The target is an acyl carrier protein from the fungal group Dikarya. The binding site combines a largely helical, acidic surface, where aspartates and glutamates surround a few hydrophobic side chains, with a stretch near the N-terminus.

Target sequence: MFRLAVRSARVQMARAPVAAAIVRAPVRFYAVAPITKEEVTSRAFEALKTVAALQESKLTLEANFQKDLGLDSLDTVEALVALEEEFDLEIPDKISDEIKTVGEAVDYIYEEERKL

The starting design is a helical minibinder of 78 residues: SPELRAMMERYREKLLGKMEVDVERAAAEYGPAAREVVRREYLPHFERVVRRLARKAGGDEEARRLVEEQIARFRAAQ

Folding the sequences together gives this model.
Amino acid sequence: MFRLAVRSARVQMARAPVAAAIVRAPVRFYAVAPITKEEVTSRAFEALKTVAALQESKLTLEANFQKDLGLDSLDTVEALVALEEEFDLEIPDKISDEIKTVGEAVDYIYEEERKL
Amino acid sequence: SPELRAMMERYREKLLGKMEVDVERAAAEYGPAAREVVRREYLPHFERVVRRLARKAGGDEEARRLVEEQIARFRAAQ
Repeated sequence: MFRLAVRSARVQMARAPVAAAIVRAPVRFYAVAPITKEEVTSRAFEALKTVAALQESKLTLEANFQKDLGLDSLDTVEALVALEEEFDLEIPDKISDEIKTVGEAVDYIYEEERKL
Repeated sequence: SPELRAMMERYREKLLGKMEVDVERAAAEYGPAAREVVRREYLPHFERVVRRLARKAGGDEEARRLVEEQIARFRAAQ
């Protein structure tokens, strides 16, 4: 949420060209190293552990949210929302409906993070 | 459904808490005017999430009514 909300604030401020340049420049200094799939996986597991239904689960990339981790469809939405919030991105409903495993979620997030 | 309501209420409380932290972080980094700009972004996100939950729960009249109740509570609390 914070990065998405800050992007909206930066767009609204873009009508002051000097201010827009200042707002964007400090953020860019902190994006030196590209994110790795290992980092995405590690952060995804930590975010998923905040979901009560997953707190005691063994998380692997092969684990199916419903079949292996025992989530119902509502719990699965909660899990994917936890990931969206960790990475400050939105998973479209169509993609969210198609994601069945932790690895599929990580793959989508990794590909979105590479576009930044 | 009591499970759906509890889930939406838990998420509303979590997201409101996160919003307050992010608003103060934005004000510290970009000045006090950033508070309102950042705060405005949270309602559309909350709405998207509760509508997704309602759809996955079956999307009936009760779920739709619960969405509107939770959106109103979020707007009143932000």

All structures here are predicted, and every change in binding is a computational model's assessment of those structures, not a measurement. Each step mutates the working design, meaning the best binder so far, and only improvements are carried forward.

Step 1 is K14R, and computed binding goes up. Binder Lys14, on the first helix, forms a salt bridge with target Glu85, and arginine preserves it. Its broader charged group may suit that carboxylate better, although binder His45 and Arg48 also gain hydrogen bonds to target Glu90 and the Ile91 backbone, respectively. K14R joins the working design.

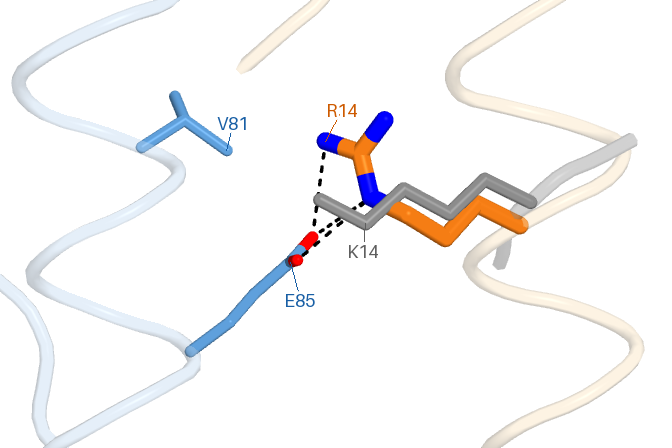
K14R, with the old side chain in gray, the new one in orange, and target Val81 and Glu85 in blue. Here and below, any dashes link polar atoms that lie close in one sampled model; the text goes by what most predictions agree on, which may be fewer bonds.

Step 2, R10Q+Y42E, gives a poorer predicted binder. Binder Arg10 loses its salt bridge to target Glu78, and Tyr42, on the second helix, loses its contact with target Met1. Neither replacement finds a steady partner, and the pose shifts. Either loss could be responsible, and the pair is dropped.

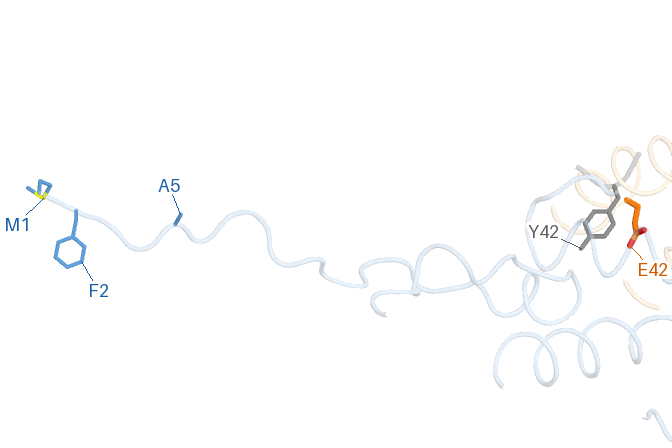
Y42E beside target Met1, Phe2 and Ala5.

Step 3 makes L4Y+Y30I, and predicted binding is essentially unchanged. On the binder's first helix, position 4 trades a glancing contact with target Leu74 for one with Ser73, while Ile30 meets target Val6, Arg10 and Met13 as the tyrosine does. The binder moves without evident benefit, so neither mutation is kept.

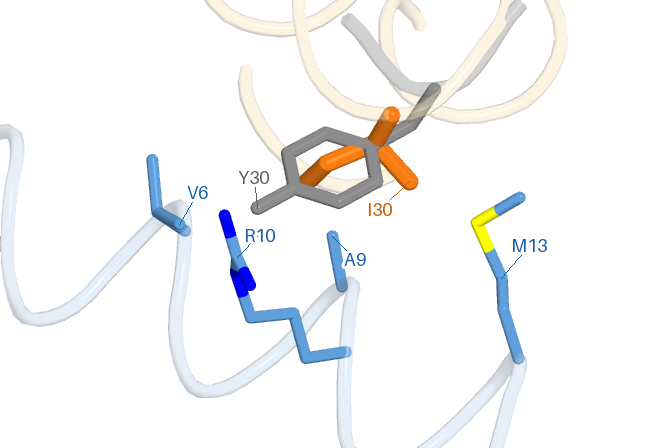
Y30I with target Val6, Ala9, Arg10 and Met13, the old binder overlaid on the new pose.

In step 4, R10H, the predicted effect is negative. The salt bridge from binder Arg10 to target Glu78 disappears, and histidine makes no lasting contact in its place. Being shorter and mostly uncharged, it is probably less able to engage the glutamate. Arginine stays.

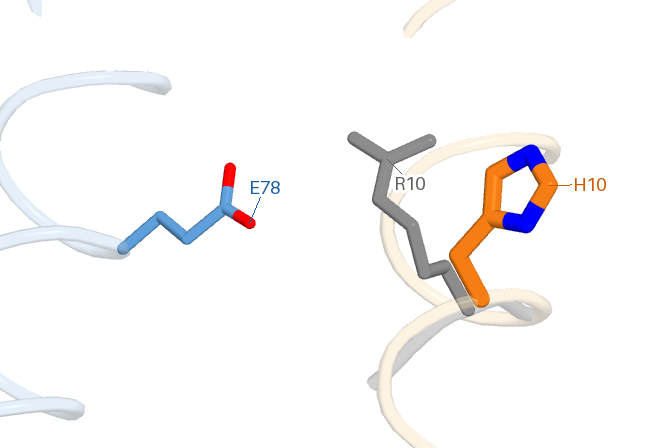
R10H and target Glu78.

Step 5, Y30V+R55D, leaves computed binding about level. Binder Val30 still lies against target Arg10 and Met13 but no longer reaches Val6. On the second helix, Asp55 gives up the arginine's salt bridge to target Asp97. Binder Arg52 picks up that aspartate, which may compensate. The working design is unchanged.

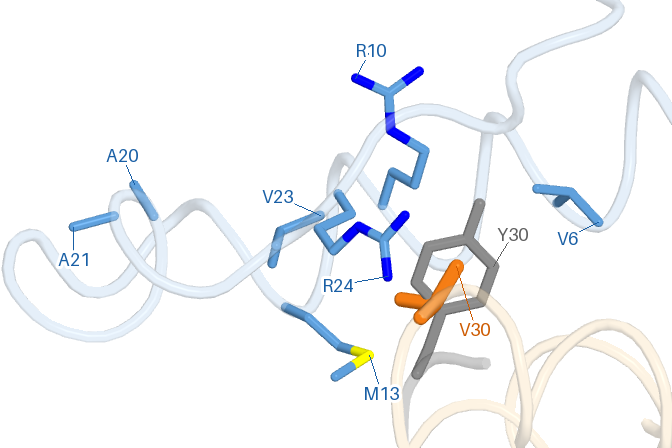
Y30V among target residues including Val6, Arg10 and Met13.

With K56M in step 6, the predicted effect is neutral. Binder Lys56, on the second helix, rests against target Ser73 and Val77 and pairs with Asp97. Methionine retains the packing without the charge, and binder Arg52 again takes over Asp97, perhaps masking the loss. The mutation is not adopted.

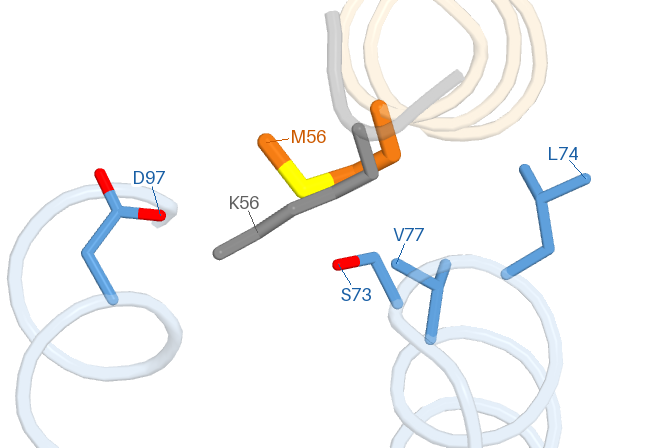
K56M with target Ser73, Leu74, Val77 and Asp97.

Step 7 is V49F, and computed binding goes down sharply. Binder Val49, on the second helix, sits against target Val81, whereas phenylalanine spreads to Val77 and Glu78 as well. Meanwhile binder His45 loses its contacts with target Glu90. The ring may be too bulky to let its neighbours sit well, despite touching more of the target. Valine remains.

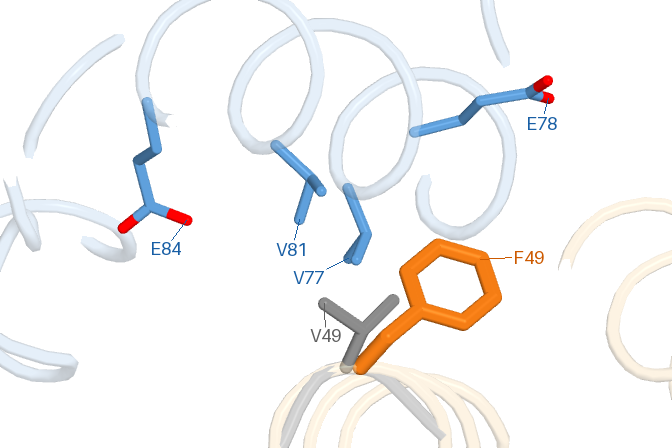
V49F facing target Val77, Glu78, Val81 and Glu84.

A57K, in step 8, is expected to reduce affinity greatly and is discarded. Binder Ala57, on the second helix, only grazes target Leu74, and lysine has no stable target contact. The salt bridge between binder Arg55 and target Asp97 is also lost. A long, charged side chain may fit badly here, though the contacts do not fully explain so large an effect.

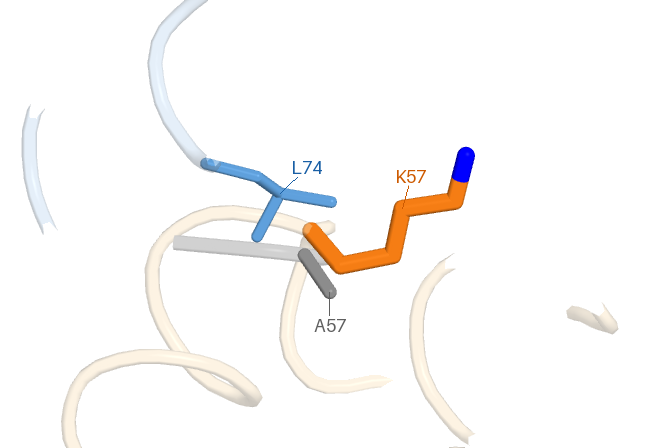
A57K near target Leu74.

Step 9, A26L, makes little difference to predicted binding. Binder Ala26, on the first helix, just brushes target Phe2, while leucine settles against Phe2, Ala5 and Val6. Binder Tyr30 loses its own contact with that valine, so gains and losses may cancel. The working design keeps alanine.

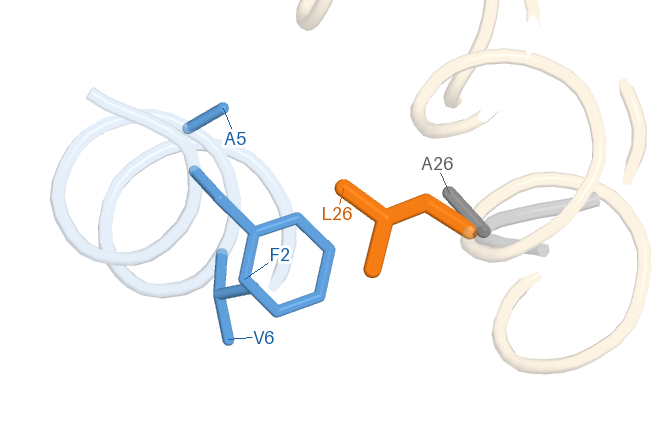
A26L with target Phe2, Ala5 and Val6.

Step 10 makes Y11Q, and the result is a better predicted binder. Binder Tyr11, on the first helix, leans on target Val81, whereas glutamine hydrogen-bonds to target Glu78. The pose adjusts, adding a salt bridge from binder Arg10 to target Asp75 and a hydrogen bond from binder His45 to target Glu85. A slimmer hydrogen-bond donor seems to suit this acidic helix. Y11Q is carried forward with K14R.

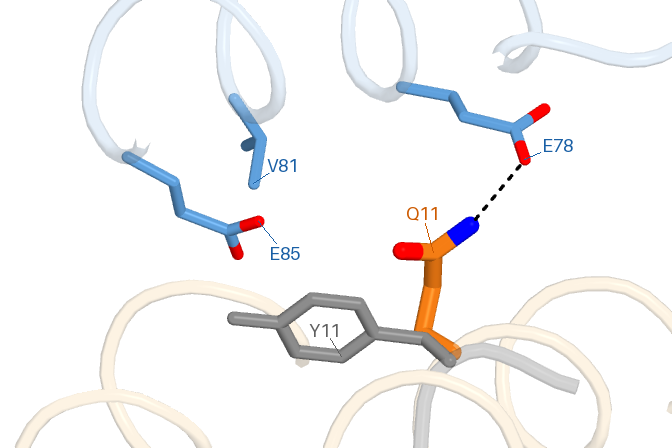
Y11Q alongside target Glu78, Val81 and Glu85.

For step 11, R14H+L53I, the predicted effect is strongly negative. Binder His14 hardly reaches target Glu85, the arginine's salt-bridge partner. On the second helix, Ile53 only skims target Leu74 and Val77, where leucine fits closely. The binder shifts, and its Gln11 loses the hydrogen bond to target Glu78. Charge pairing and hydrophobic packing suffer together, so the cost cannot be assigned to either mutation. Both are dropped.

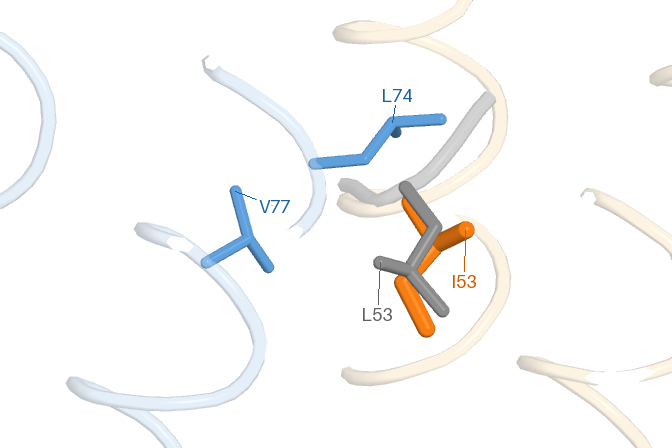
L53I opposite target Leu74 and Val77.

Step 12 is Q11F, and computed binding goes down. Binder Phe11 contacts target Val81, as the earlier tyrosine does, and cannot supply glutamine's hydrogen bond to target Glu78. The pose changes too. This supports a preference for the amide over an aromatic ring, and Gln11 stays.

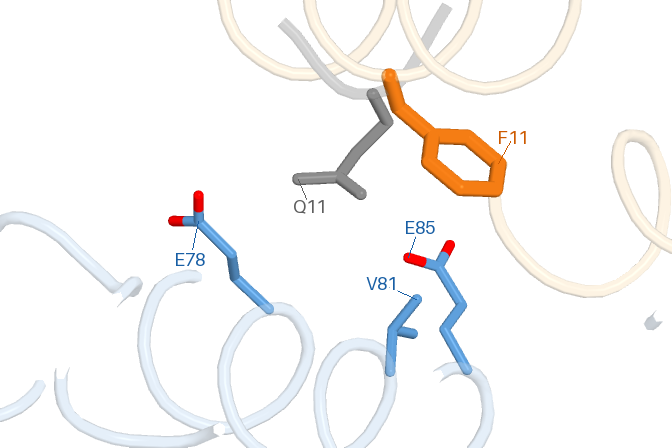
Q11F with target Glu78, Val81 and Glu85.

Step 13, K56R, yields a much poorer predicted binder. Arginine keeps lysine's contacts with target Val77 and Asp97 and adds a hydrogen bond to the Ser96 backbone. However, the binder is repositioned, and its Met7 and Arg10 lose hold of target Asp75. Accommodating the larger group may cost more across the interface than it gains locally. Lysine is retained.

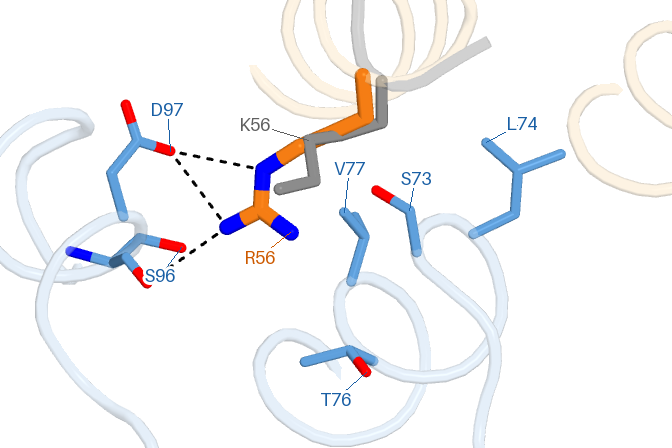
K56R among target residues including Val77, Ser96 and Asp97.

K56H, in step 14, is expected to reduce affinity. Histidine stays against target Val77 but replaces lysine's salt bridge with hydrogen bonds to target Ser73 and Asp97. Since uncharged methionine is tolerated in an earlier design, the likelier cause is the accompanying change of pose, in which binder His45 loses its hydrogen bond to target Glu85. The working design stands.

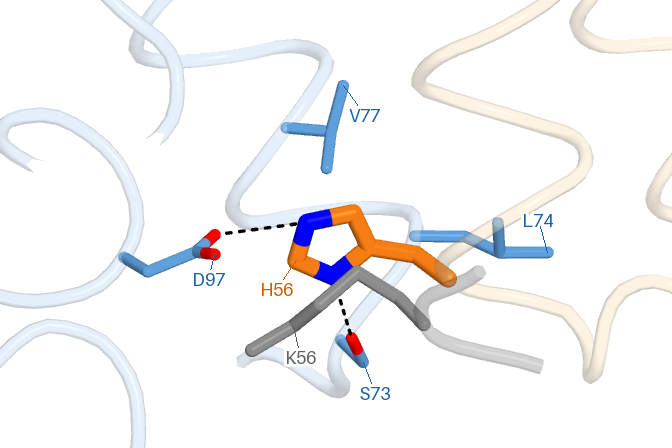
K56H beside target Ser73, Leu74, Val77 and Asp97.

In step 15, L15A+E41Q, the predicted effect is positive. Position 15, on the binder's first helix, is in marginal contact with target Glu85 before and after. Position 41, on the second, leaves target Val18 and lightly touches Ser8. The binder resettles, and its Lys18 gains a hydrogen bond to the backbone of target Glu85 and a salt bridge with Asp88. The benefit may therefore be indirect, and neither mutation can be credited alone. Both enter the working design.

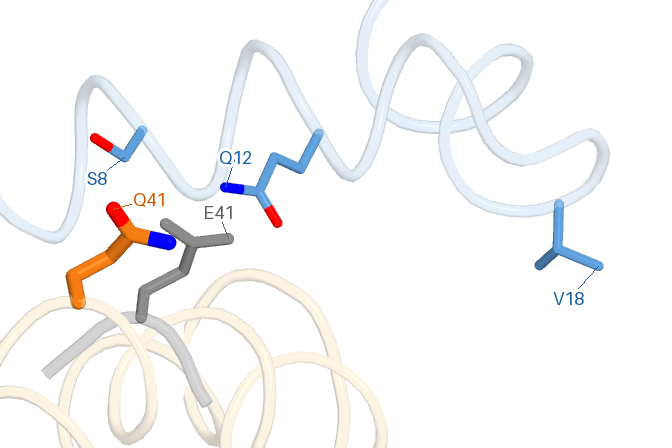
E41Q with target Ser8, Gln12 and Val18.

Step 16 makes Q11F+E29D, and computed binding goes down steeply. Binder Phe11 lies against target Leu74 and Glu78 without glutamine's hydrogen bond, and in the altered pose binder Arg10 loses its salt bridge to that glutamate. Position 29, on the first helix, has no regular target partner with either side chain. Q11F is unfavorable alone in step 12, but E29D may contribute too. Neither is kept.

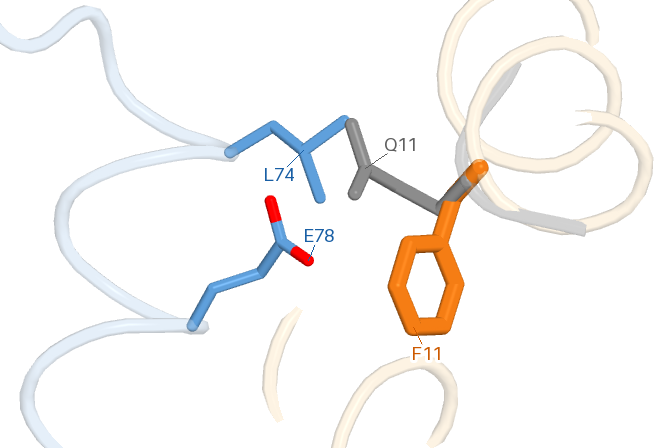
Q11F with target Leu74 and Glu78, the old binder superposed on the new pose.

Step 17, R10Q, is expected to leave affinity about the same. Binder Gln10 replaces arginine's salt bridge to target Glu78 with a hydrogen bond, while binder Gln11 loses its own. Unlike in steps 2 and 4, position 10 still engages the glutamate, which may explain the tolerance. Arg10 remains in the working design.

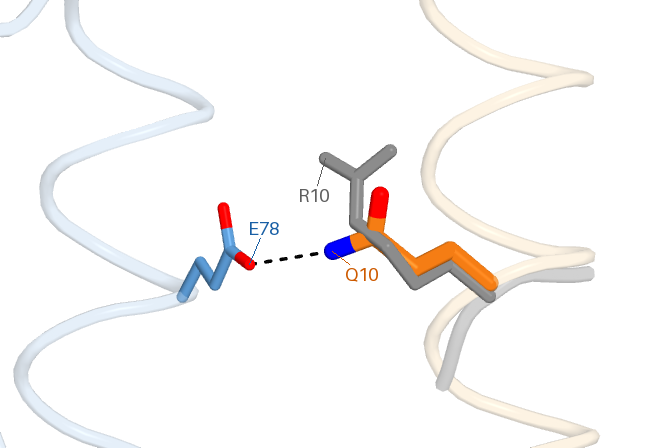
R10Q and target Glu78.

With R25E in step 18, computed binding holds steady. Binder Arg25, on the first helix, rests on target Phe2, and glutamate gives up that contact without other changes. The contact appears dispensable, but the mutation offers no gain and is left out.

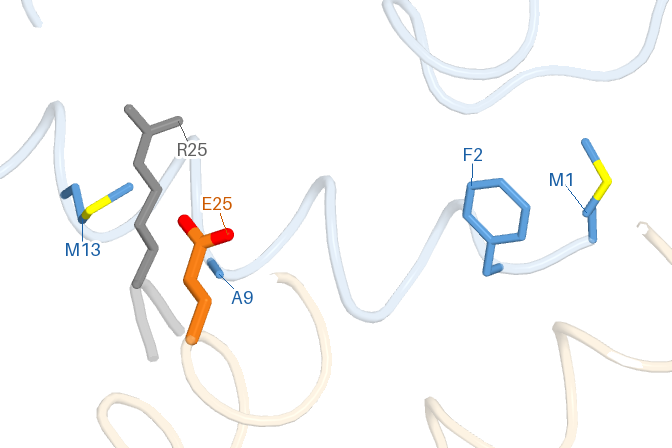
R25E near target Met1, Phe2, Ala9 and Met13.

The best design overall carries Y11Q+K14R+L15A+E41Q. It is a far better predicted binder than the start, and its interface is modelled with confidence.

Final sequence: SPELRAMMERQRERALGKMEVDVERAAAEYGPAAREVVRRQYLPHFERVVRRLARKAGGDEEARRLVEEQIARFRAAQ

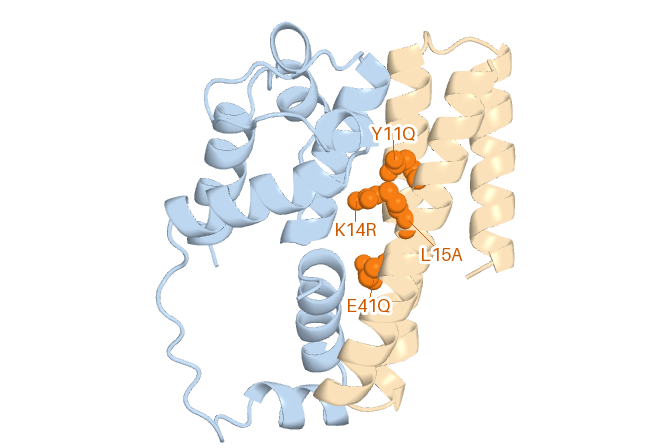
The final complex, with the target in pale blue, the binder in pale orange, and side chains that differ from the start as orange spheres.

Against this target, the predictions favor a first helix that meets the acidic surface with positive charges and hydrogen-bond donors. That means arginine at binder position 14 for target Glu85, glutamine at 11 for target Glu78, and a side chain at 10 that also engages Glu78. Binder Lys18 extends this row to target Asp88 when Ala15 and Gln41 are present together.

On the second helix, the favored design places moderately sized hydrophobic residues, Val49 and Leu53, against target Val81, Val77 and Leu74. Around them, binder His45 hydrogen-bonds to target Glu85, and binder Arg48, Arg52, Arg55 and Lys56 pair with the acidic patch of target Glu84, Glu90, Asp93 and Asp97. The charge at 55 or 56 can be lost with little predicted cost in some variants. Binder positions 25, 26 and 30, facing the target's N-terminal stretch, tolerate the substitutions tried.

The predictions argue against aromatic rings at binder positions 11 and 49, histidine at 10, arginine or histidine at 56, lysine at 57, and the pairs R14H+L53I and R10Q+Y42E. Extra contacts from a larger side chain are not enough to raise computed binding, probably because the fit of both helices has to be preserved.